# Reshaping a nanobody against tunicamycin resistance protein

The starting design is a 126-residue nanobody set against a bacterial tunicamycin resistance protein. All structures and binding effects here are computed, and however plausible, none has been measured.

Target sequence: MIVMINGSFGVGKTTVAKLLRDALTGSAIYDPEWAGMVMMRLPQWVNLKGSGTGDFQDIDLWRKSAVAGVRLFRLFASGPVIVPMTFSRRAYFDEIVIGLRCLDPELRVFCLKASLPTVKKRLVARGTRSEGPGAEWIARRIVECAEAHRDTHFGEPVETEDRTAREVAQDITTRLQRD

Starting nanobody: QVQLVESGGGLVQAGGSLRLSCAVSGRTINDYVVGWFRQAPGKEREFVAGIAVRFGVTYVADSAKGRFTISRDNAKNSVYLQMDSLKPEDTALYYCAADELISIMEKFFGLGYDYWGQGTQVTVSS

Predicted starting complex, target first:
Amino acid sequence: MIVMINGSFGVGKTTVAKLLRDALTGSAIYDPEWAGMVMMRLPQWVNLKGSGTGDFQDIDLWRKSAVAGVRLFRLFASGPVIVPMTFSRRAYFDEIVIGLRCLDPELRVFCLKASLPTVKKRLVARGTRSEGPGAEWIARRIVECAEAHRDTHFGEPVETEDRTAREVAQDITTRLQRD
Amino acid sequence: QVQLVESGGGLVQAGGSLRLSCAVSGRTINDYVVGWFRQAPGKEREFVAGIAVRFGVTYVADSAKGRFTISRDNAKNSVYLQMDSLKPEDTALYYCAADELISIMEKFFGLGYDYWGQGTQVTVSS
Repeated sequence: MIVMINGSFGVGKTTVAKLLRDALTGSAIYDPEWAGMVMMRLPQWVNLKGSGTGDFQDIDLWRKSAVAGVRLFRLFASGPVIVPMTFSRRAYFDEIVIGLRCLDPELRVFCLKASLPTVKKRLVARGTRSEGPGAEWIARRIVECAEAHRDTHFGEPVETEDRTAREVAQDITTRLQRD
Repeated sequence: QVQLVESGGGLVQAGGSLRLSCAVSGRTINDYVVGWFRQAPGKEREFVAGIAVRFGVTYVADSAKGRFTISRDNAKNSVYLQMDSLKPEDTALYYCAADELISIMEKFFGLGYDYWGQGTQVTVSS
């Protein structure tokens, strides 16, 4: 079983993914960014980024390698594979989901949601820089996610507003058991 | 449990160098992103540099690019921050932080570090 956790930076998806790993027997986390880390060791021209998100997602090779990486990781996993990602572009999301659904027709995709003010507050509380190119990129990306994630196309909505990460993980675990 | 202990801080003249050390206990550093942060009095804490240890991938903030280098030593389970061409503006309390190799790009923007050291003071005199 593959479980994708989509969500904005600052929504708490990494914490929720870790809690799901603890709750789901034999489960493991695969982060598609791992393939991106390998790709960063390559010459810059191999990693041509578009003007989209400014992230690995803009790279065609990365999107292909993300699916391939999950495929390989599953061969050695003993239970559910949890895949945390931040998708706001429908074309990129669809490419990855189609690929993952070919691996596992029972793929589940959840989208963690919080209001933009709440996401901003969480980022400040965690010591995120308020200035510079990284801060501007994060600020743009959380707005893009807030707009895109209104559409349930990006996953089954899971509200995180005024909830602990444990409550959010319990909600997801319950939904997984109902099937 | 992961615990982090910084060392190597001190007083240095402008233009000088220091090497900070972050010794990690409890787990192998290969399973972590390790980052360095700094906080000057009255200022917000800022990300300085990070390393996704297993992959050897590093990121250095613009304020330190070309002057600071982050590296790993797996045998000592430690991460180093080599600080060259130090300026009075680099005076701060320097913290080592770590988190699992998950959402690495967020870590390189200073987000989501769960484990923190106590800090080591770096003072650069004019």

Numbering is sequential along each chain, with no antibody scheme. The binder's CDR2 rests on the target helix carrying W34, M37 and R41. Its CDR3 runs from the target's K18 and R21, past D31 and E33, to a patch around W137 and I138. Each round mutates the parent, the best binder so far.

## Round 1: E100D/M105E

What does E100D/M105E do to the interaction?

Result: It is predicted to loosen it greatly. The shorter D100 pairs with the target's K18, giving up E100's salt bridge to R21. E105 replaces a methionine packed against the target's E33 and F56, bringing a negative charge close to its E33 and D55, which probably repel it.

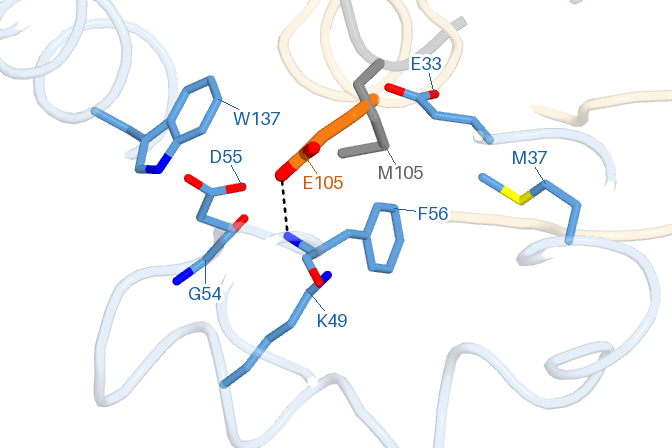
M105E near target E33, D55 and F56, with the old side chain gray, the new orange and target residues blue. Throughout, dashed lines are the polar contacts of just the one model drawn; a bond that most other predictions lack is treated as absent in the text.

## Round 2: G56S/E100L

Would G56S/E100L raise or lower binding?

Result: Lower it, by prediction. In CDR2, S56 keeps glycine's backbone hydrogen bond to the target's R41. L100 still lies against target K18 but has no charge to pair with R21, the likelier cost.

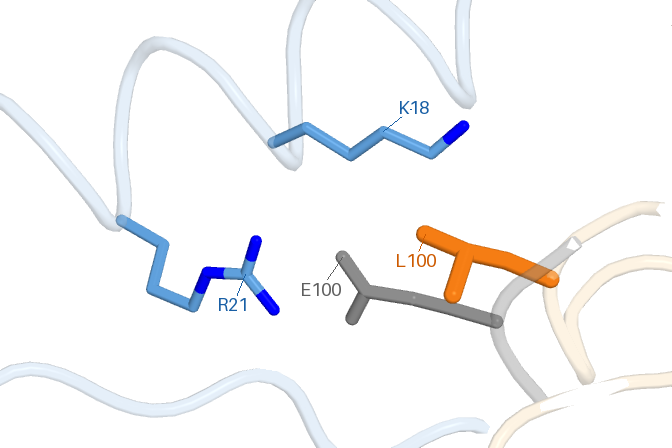
E100L beside target K18 and R21.

## Round 3: E100K/F109D

Would E100K/F109D strengthen the grip?

Result: No, the modelled grip is far weaker, and its geometry uncertain. Lysine puts a positive charge where glutamate met the target's K18 and R21. Aspartate replaces a ring resting on target G134, W137 and I138. Either could be responsible.

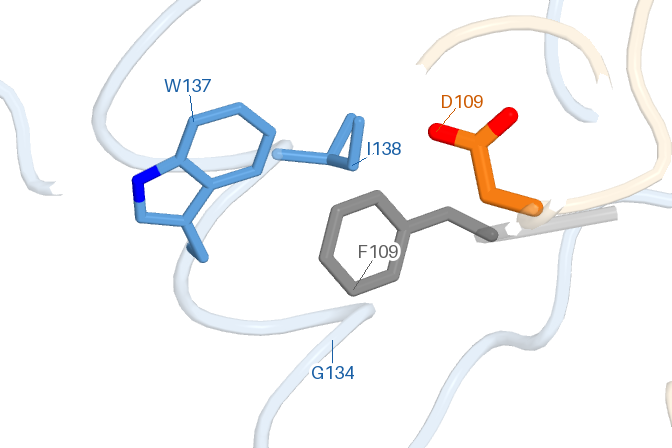
F109D overlaid on the parent's pose, with target G134, W137 and I138.

## Round 4: F108G/G110S

Is F108G/G110S worth keeping?

Result: No, predicted binding declines sharply, with no reliable placement. In the parent, F108 has no lasting target contact and G110 only grazes target R126 and G127. Contacts explain little, so these residues may help shape CDR3.

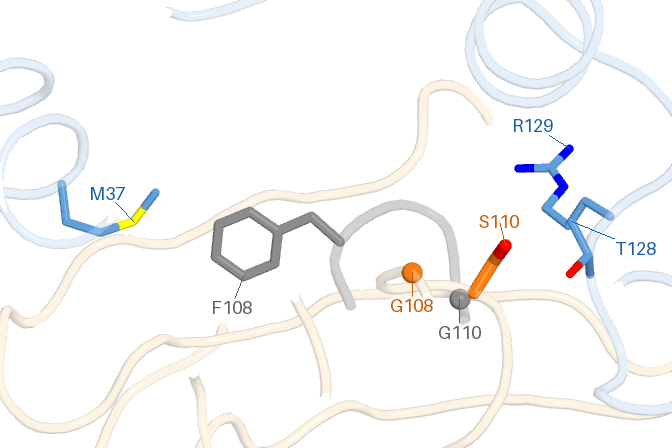
F108G and G110S overlaid on the parent's pose, with target M37, T128 and R129.

## Round 5: A52V/R54I

Does A52V/R54I give a better, worse or equivalent binder?

Result: A worse one, as computed. In CDR2, position 52 only brushes target M37 and position 54 holds no contact, before or after. CDR3 even gains contacts, so the interface leaves the decline unexplained.

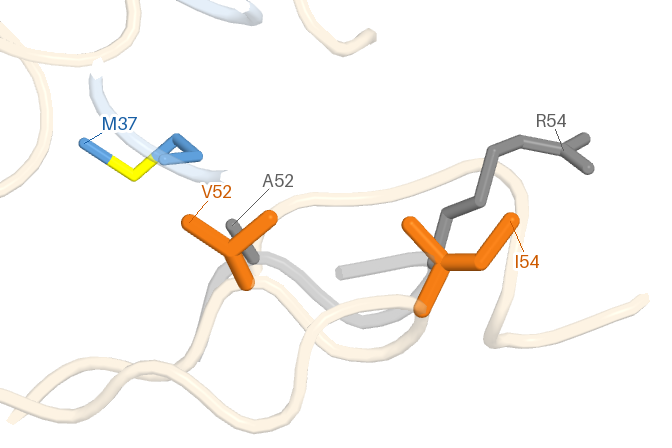
A52V and R54I with target M37.

## Round 6: S103D/F109K

Does S103D/F109K make the nanobody bind better?

Result: No, predicted binding stays about the same, and the parent stands. D103 keeps serine's hydrogen bonds to target T14 and D31 and forms a salt bridge with K13. However, it approaches the acidic D31 and E33, and binder E106 loses its own bridge to K13, so the effects may cancel. K109 covers the same patch as phenylalanine.

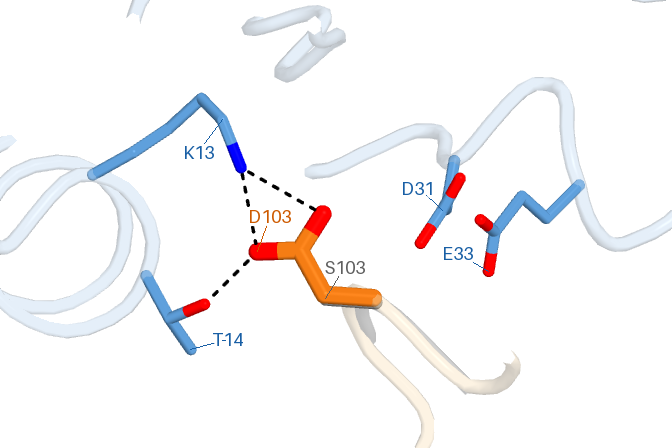
S103D among target K13, T14, D31 and E33.

## Round 7: F55N/E100R

How does F55N/E100R affect the interaction?

Result: It loosens markedly in the model, which cannot place the binder with confidence. Asparagine removes a ring from the target's hydrophobic W34, M37 and V38, while arginine replaces an acid beside the basic K18 and R21. Both look ill suited.

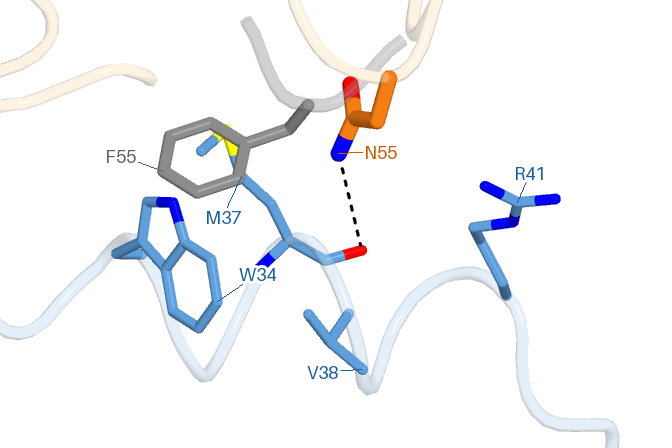
F55N with target W34, M37, V38 and R41.

## Round 8: E100Y/M105R

Should E100Y/M105R raise or lower binding?

Result: It is expected to lower it. R105 forms a salt bridge with target D55 and trades contact with F56 for W137. Y100 gives up target K18 and the bridge to R21, which may outweigh any benefit.

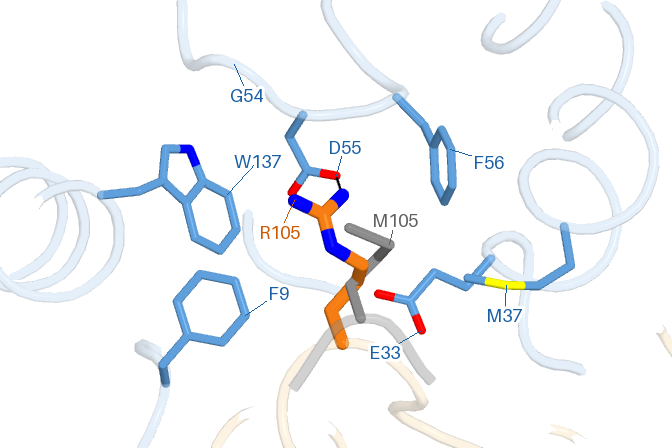
M105R among target E33, D55, F56 and W137.

## Round 9: V57E/I102W

Would V57E/I102W firm up the grip?

Result: No, it weakens the predicted grip. E57 retains target M37 but loses valine's contacts with M40 and R41. W102 adds target A17, D31 and P84 to isoleucine's T14, K18 and I29, yet binder S103 loses its hydrogen bond to T14. The larger ring may disturb its neighbor.

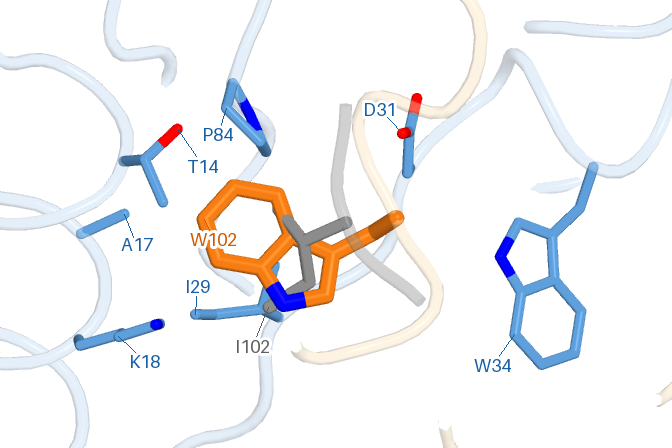
W102, from I102W, among target T14, A17, K18, I29, D31 and P84.

## Round 10: V53S/L111Y

Is V53S/L111Y worth adopting?

Result: Yes, predicted binding improves, making this the new parent. Position 53 stays out of contact. Y111 keeps leucine's hold on target L123 and exchanges T128 for R129 and I138. Binder Y113 gains a backbone hydrogen bond with target R126, W116 meets G127, and S103 bonds to K13. The ring plausibly seats CDR3 better, though it is not tested alone.

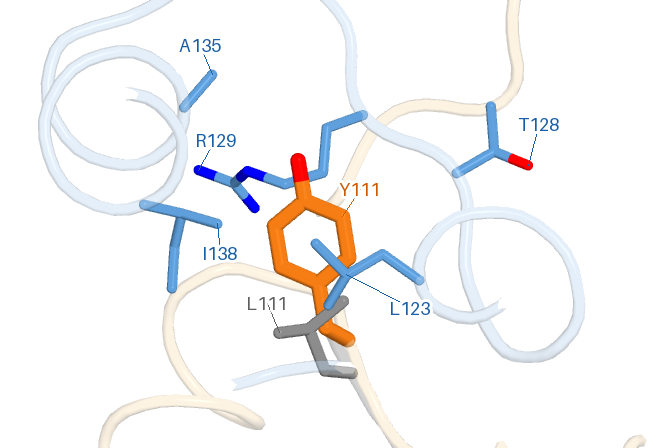
L111Y among target L123, T128, R129 and I138.

## Round 11: F55V/G110Y

Is F55V/G110Y better, worse or equivalent?

Result: Far worse by prediction, with no dependable pose. Valine offers less surface than phenylalanine to target W34, M37 and V38. Tyrosine adds bulk where glycine skims the target's G127 to R129, and may not fit.

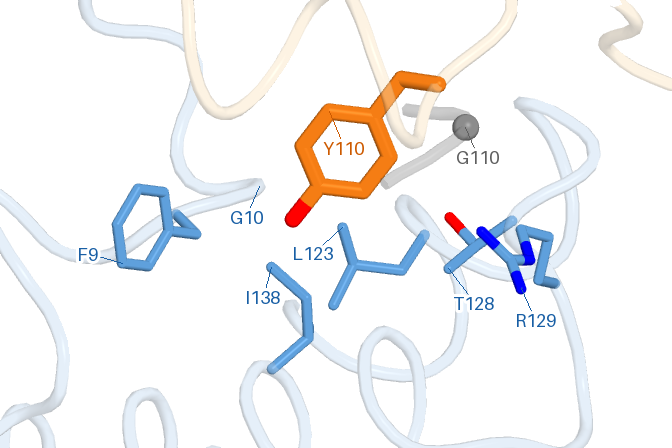
G110Y with target F9, L123, T128 and R129.

## Round 12: G112Y/Y113N

Does G112Y/Y113N improve binding?

Result: No, it is predicted to bind worse. Y112, like glycine, hardly meets the target. N113 touches target R126 but lacks the parent's backbone hydrogen bond to it. Binder D114 also loses its bridge to R126, and W116 leaves G127, suggesting this stretch has loosened.

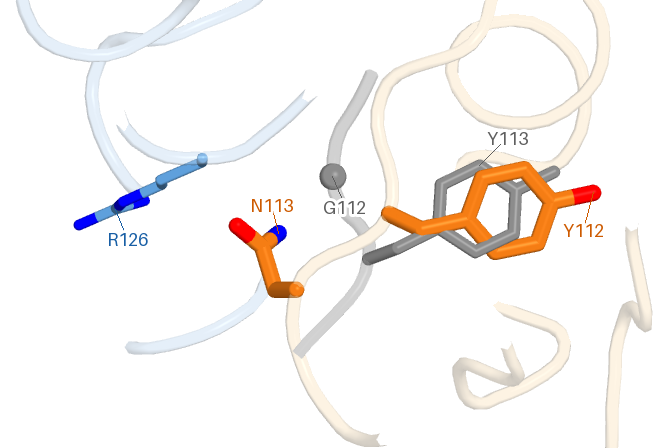
G112Y and Y113N beside target R126.

## Round 13: E100Y/Y113Q

What happens to the interaction with E100Y/Y113Q?

Result: It is computed to loosen severely, and the binder shifts. Neither new residue holds a contact, so the links to target R21 and R126 vanish together. Binder D99 and I102 also leave target K18, and G56 releases R41.

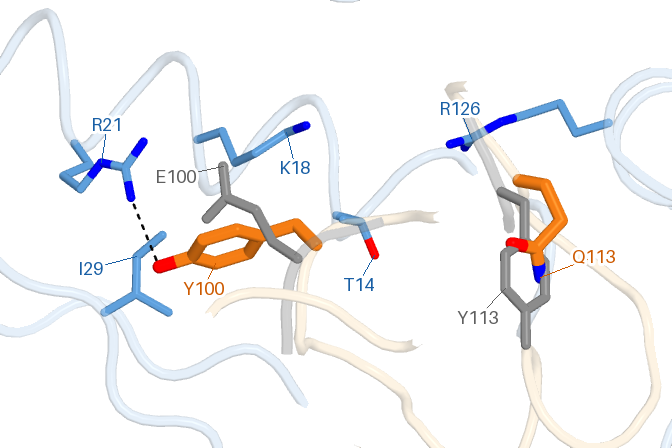
E100Y and Y113Q with target K18, R21 and R126.

## Round 14: G56Q/G112V

Would binding rise or fall with G56Q/G112V?

Result: It is predicted to fall. Q56 loses glycine's backbone hydrogen bond to target R41, and V112 makes only glancing contact. Binder S103 and W116 also release target K13 and G127. These glycines may permit backbone shapes that larger residues resist.

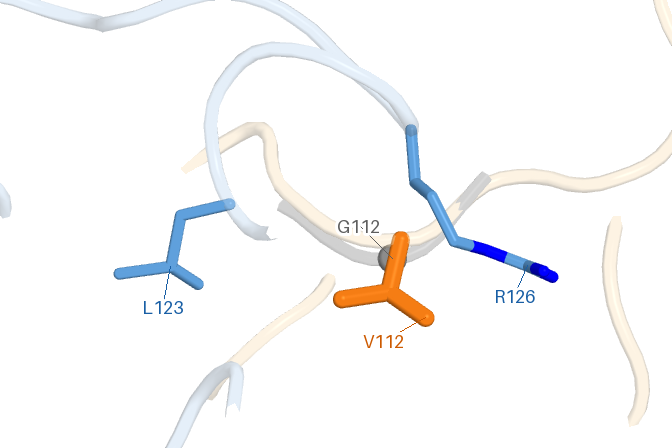
G112V near target L123 and R126.

## Round 15: L101M/Y113N

Would L101M/Y113N tighten the grip?

Result: No, the modelled grip weakens greatly. M101 preserves the backbone hydrogen bond to target W34, but N113 loses hold of R126, and binder M105 comes off target E33 and F56. Losing Y113 is a recurring suspect, though never isolated.

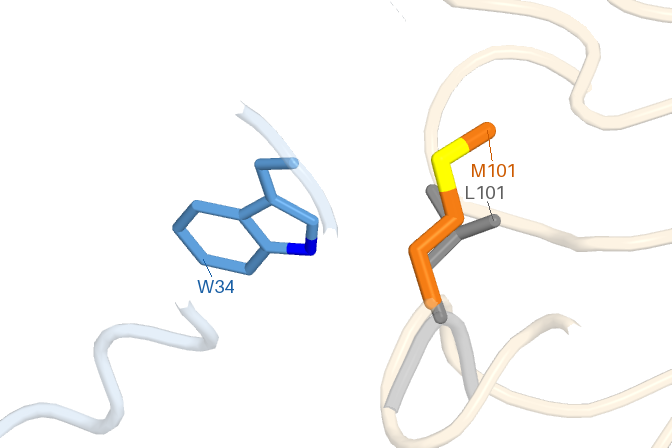
L101M beside target W34.

## Round 16: L101N/F109Y

Does L101N/F109Y deserve keeping?

Result: Yes, predicted binding improves, and it becomes the parent. N101 retains the bond to target W34, which needs only the backbone. Y109 still covers target G134, W137 and I138, while its backbone hydrogen bond moves from R129 to S130. These small changes do not clearly explain the gain.

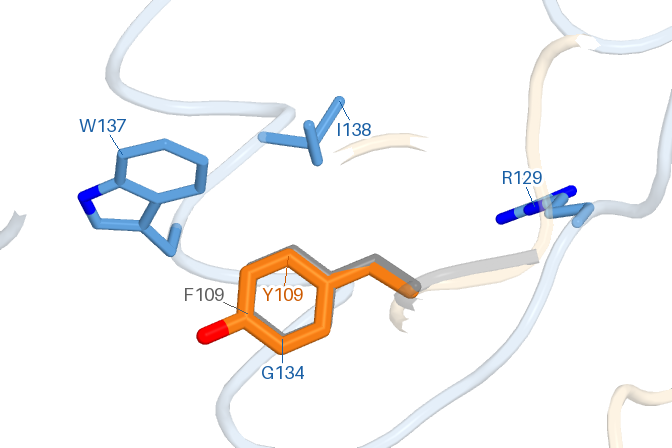
F109Y with target R129, G134, W137 and I138.

## Round 17: I104M/Y109K

Is I104M/Y109K better, worse or equivalent?

Result: Better, as computed, so it is carried forward. M104 keeps isoleucine's contacts with target E33 and M37 and also reaches W34. K109 loses target I138 and S130 but stays on G134 and W137, probably through its hydrocarbon stem. The binder's framework R45 gains hydrogen bonds to the backbone of target V124 and R129, despite nearing R129's positive charge. Neither mutation can be credited alone.

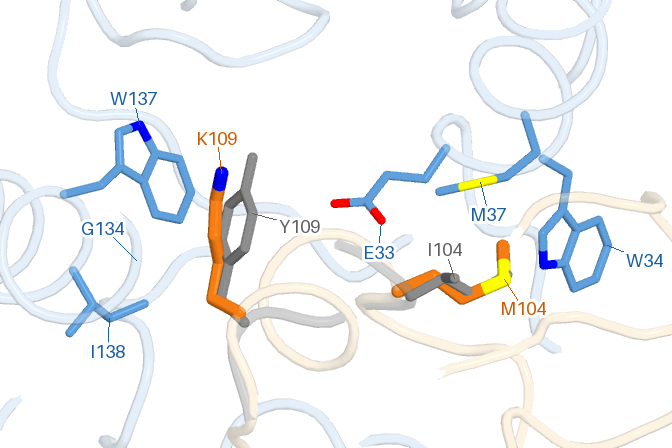
I104M and Y109K with target E33, W34, M37, G134, W137 and I138.

## What this target wants

The best design is the one from round 17. It carries V53S/L101N/I104M/F109K/L111Y and is predicted to bind far better than the start, with a confidently modelled interface.

Final nanobody: QVQLVESGGGLVQAGGSLRLSCAVSGRTINDYVVGWFRQAPGKEREFVAGIASRFGVTYVADSAKGRFTISRDNAKNSVYLQMDSLKPEDTALYYCAADENISMMEKFKGYGYDYWGQGTQVTVSS

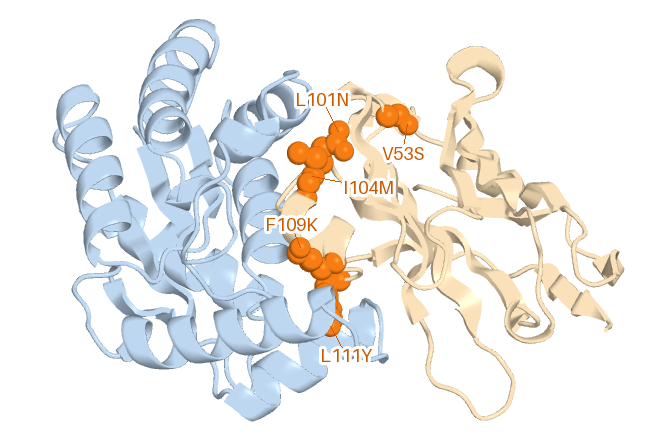
The final complex, target pale blue and binder pale orange, with side chains that differ from the start as orange spheres.

The predictions favor acids at binder positions 99, 100 and 114, facing the target's K18, R21 and R126. Every variant lacking E100 fares worse, although each carries a second mutation. They also favor hydrophobic F55, V57, M104 and M105 around the target's W34 and M37, and I102 against its T14, K18 and I29. Position 109 accepts a ring or a long lysine against target W137, while 101 bonds through its backbone and can be polar.

Along the target's L123 to S130, the favored arrangement has tyrosines at binder positions 111 and 113, glycines at 110 and 112, and framework support from F37, R45 and W116. The predictions argue against positive charge at 100, acids at 57, 105 or 109, smaller residues at 55 or 108, tryptophan at 102, and replacing the glycine at 56. Since all mutations come in pairs, each of these preferences remains an inference.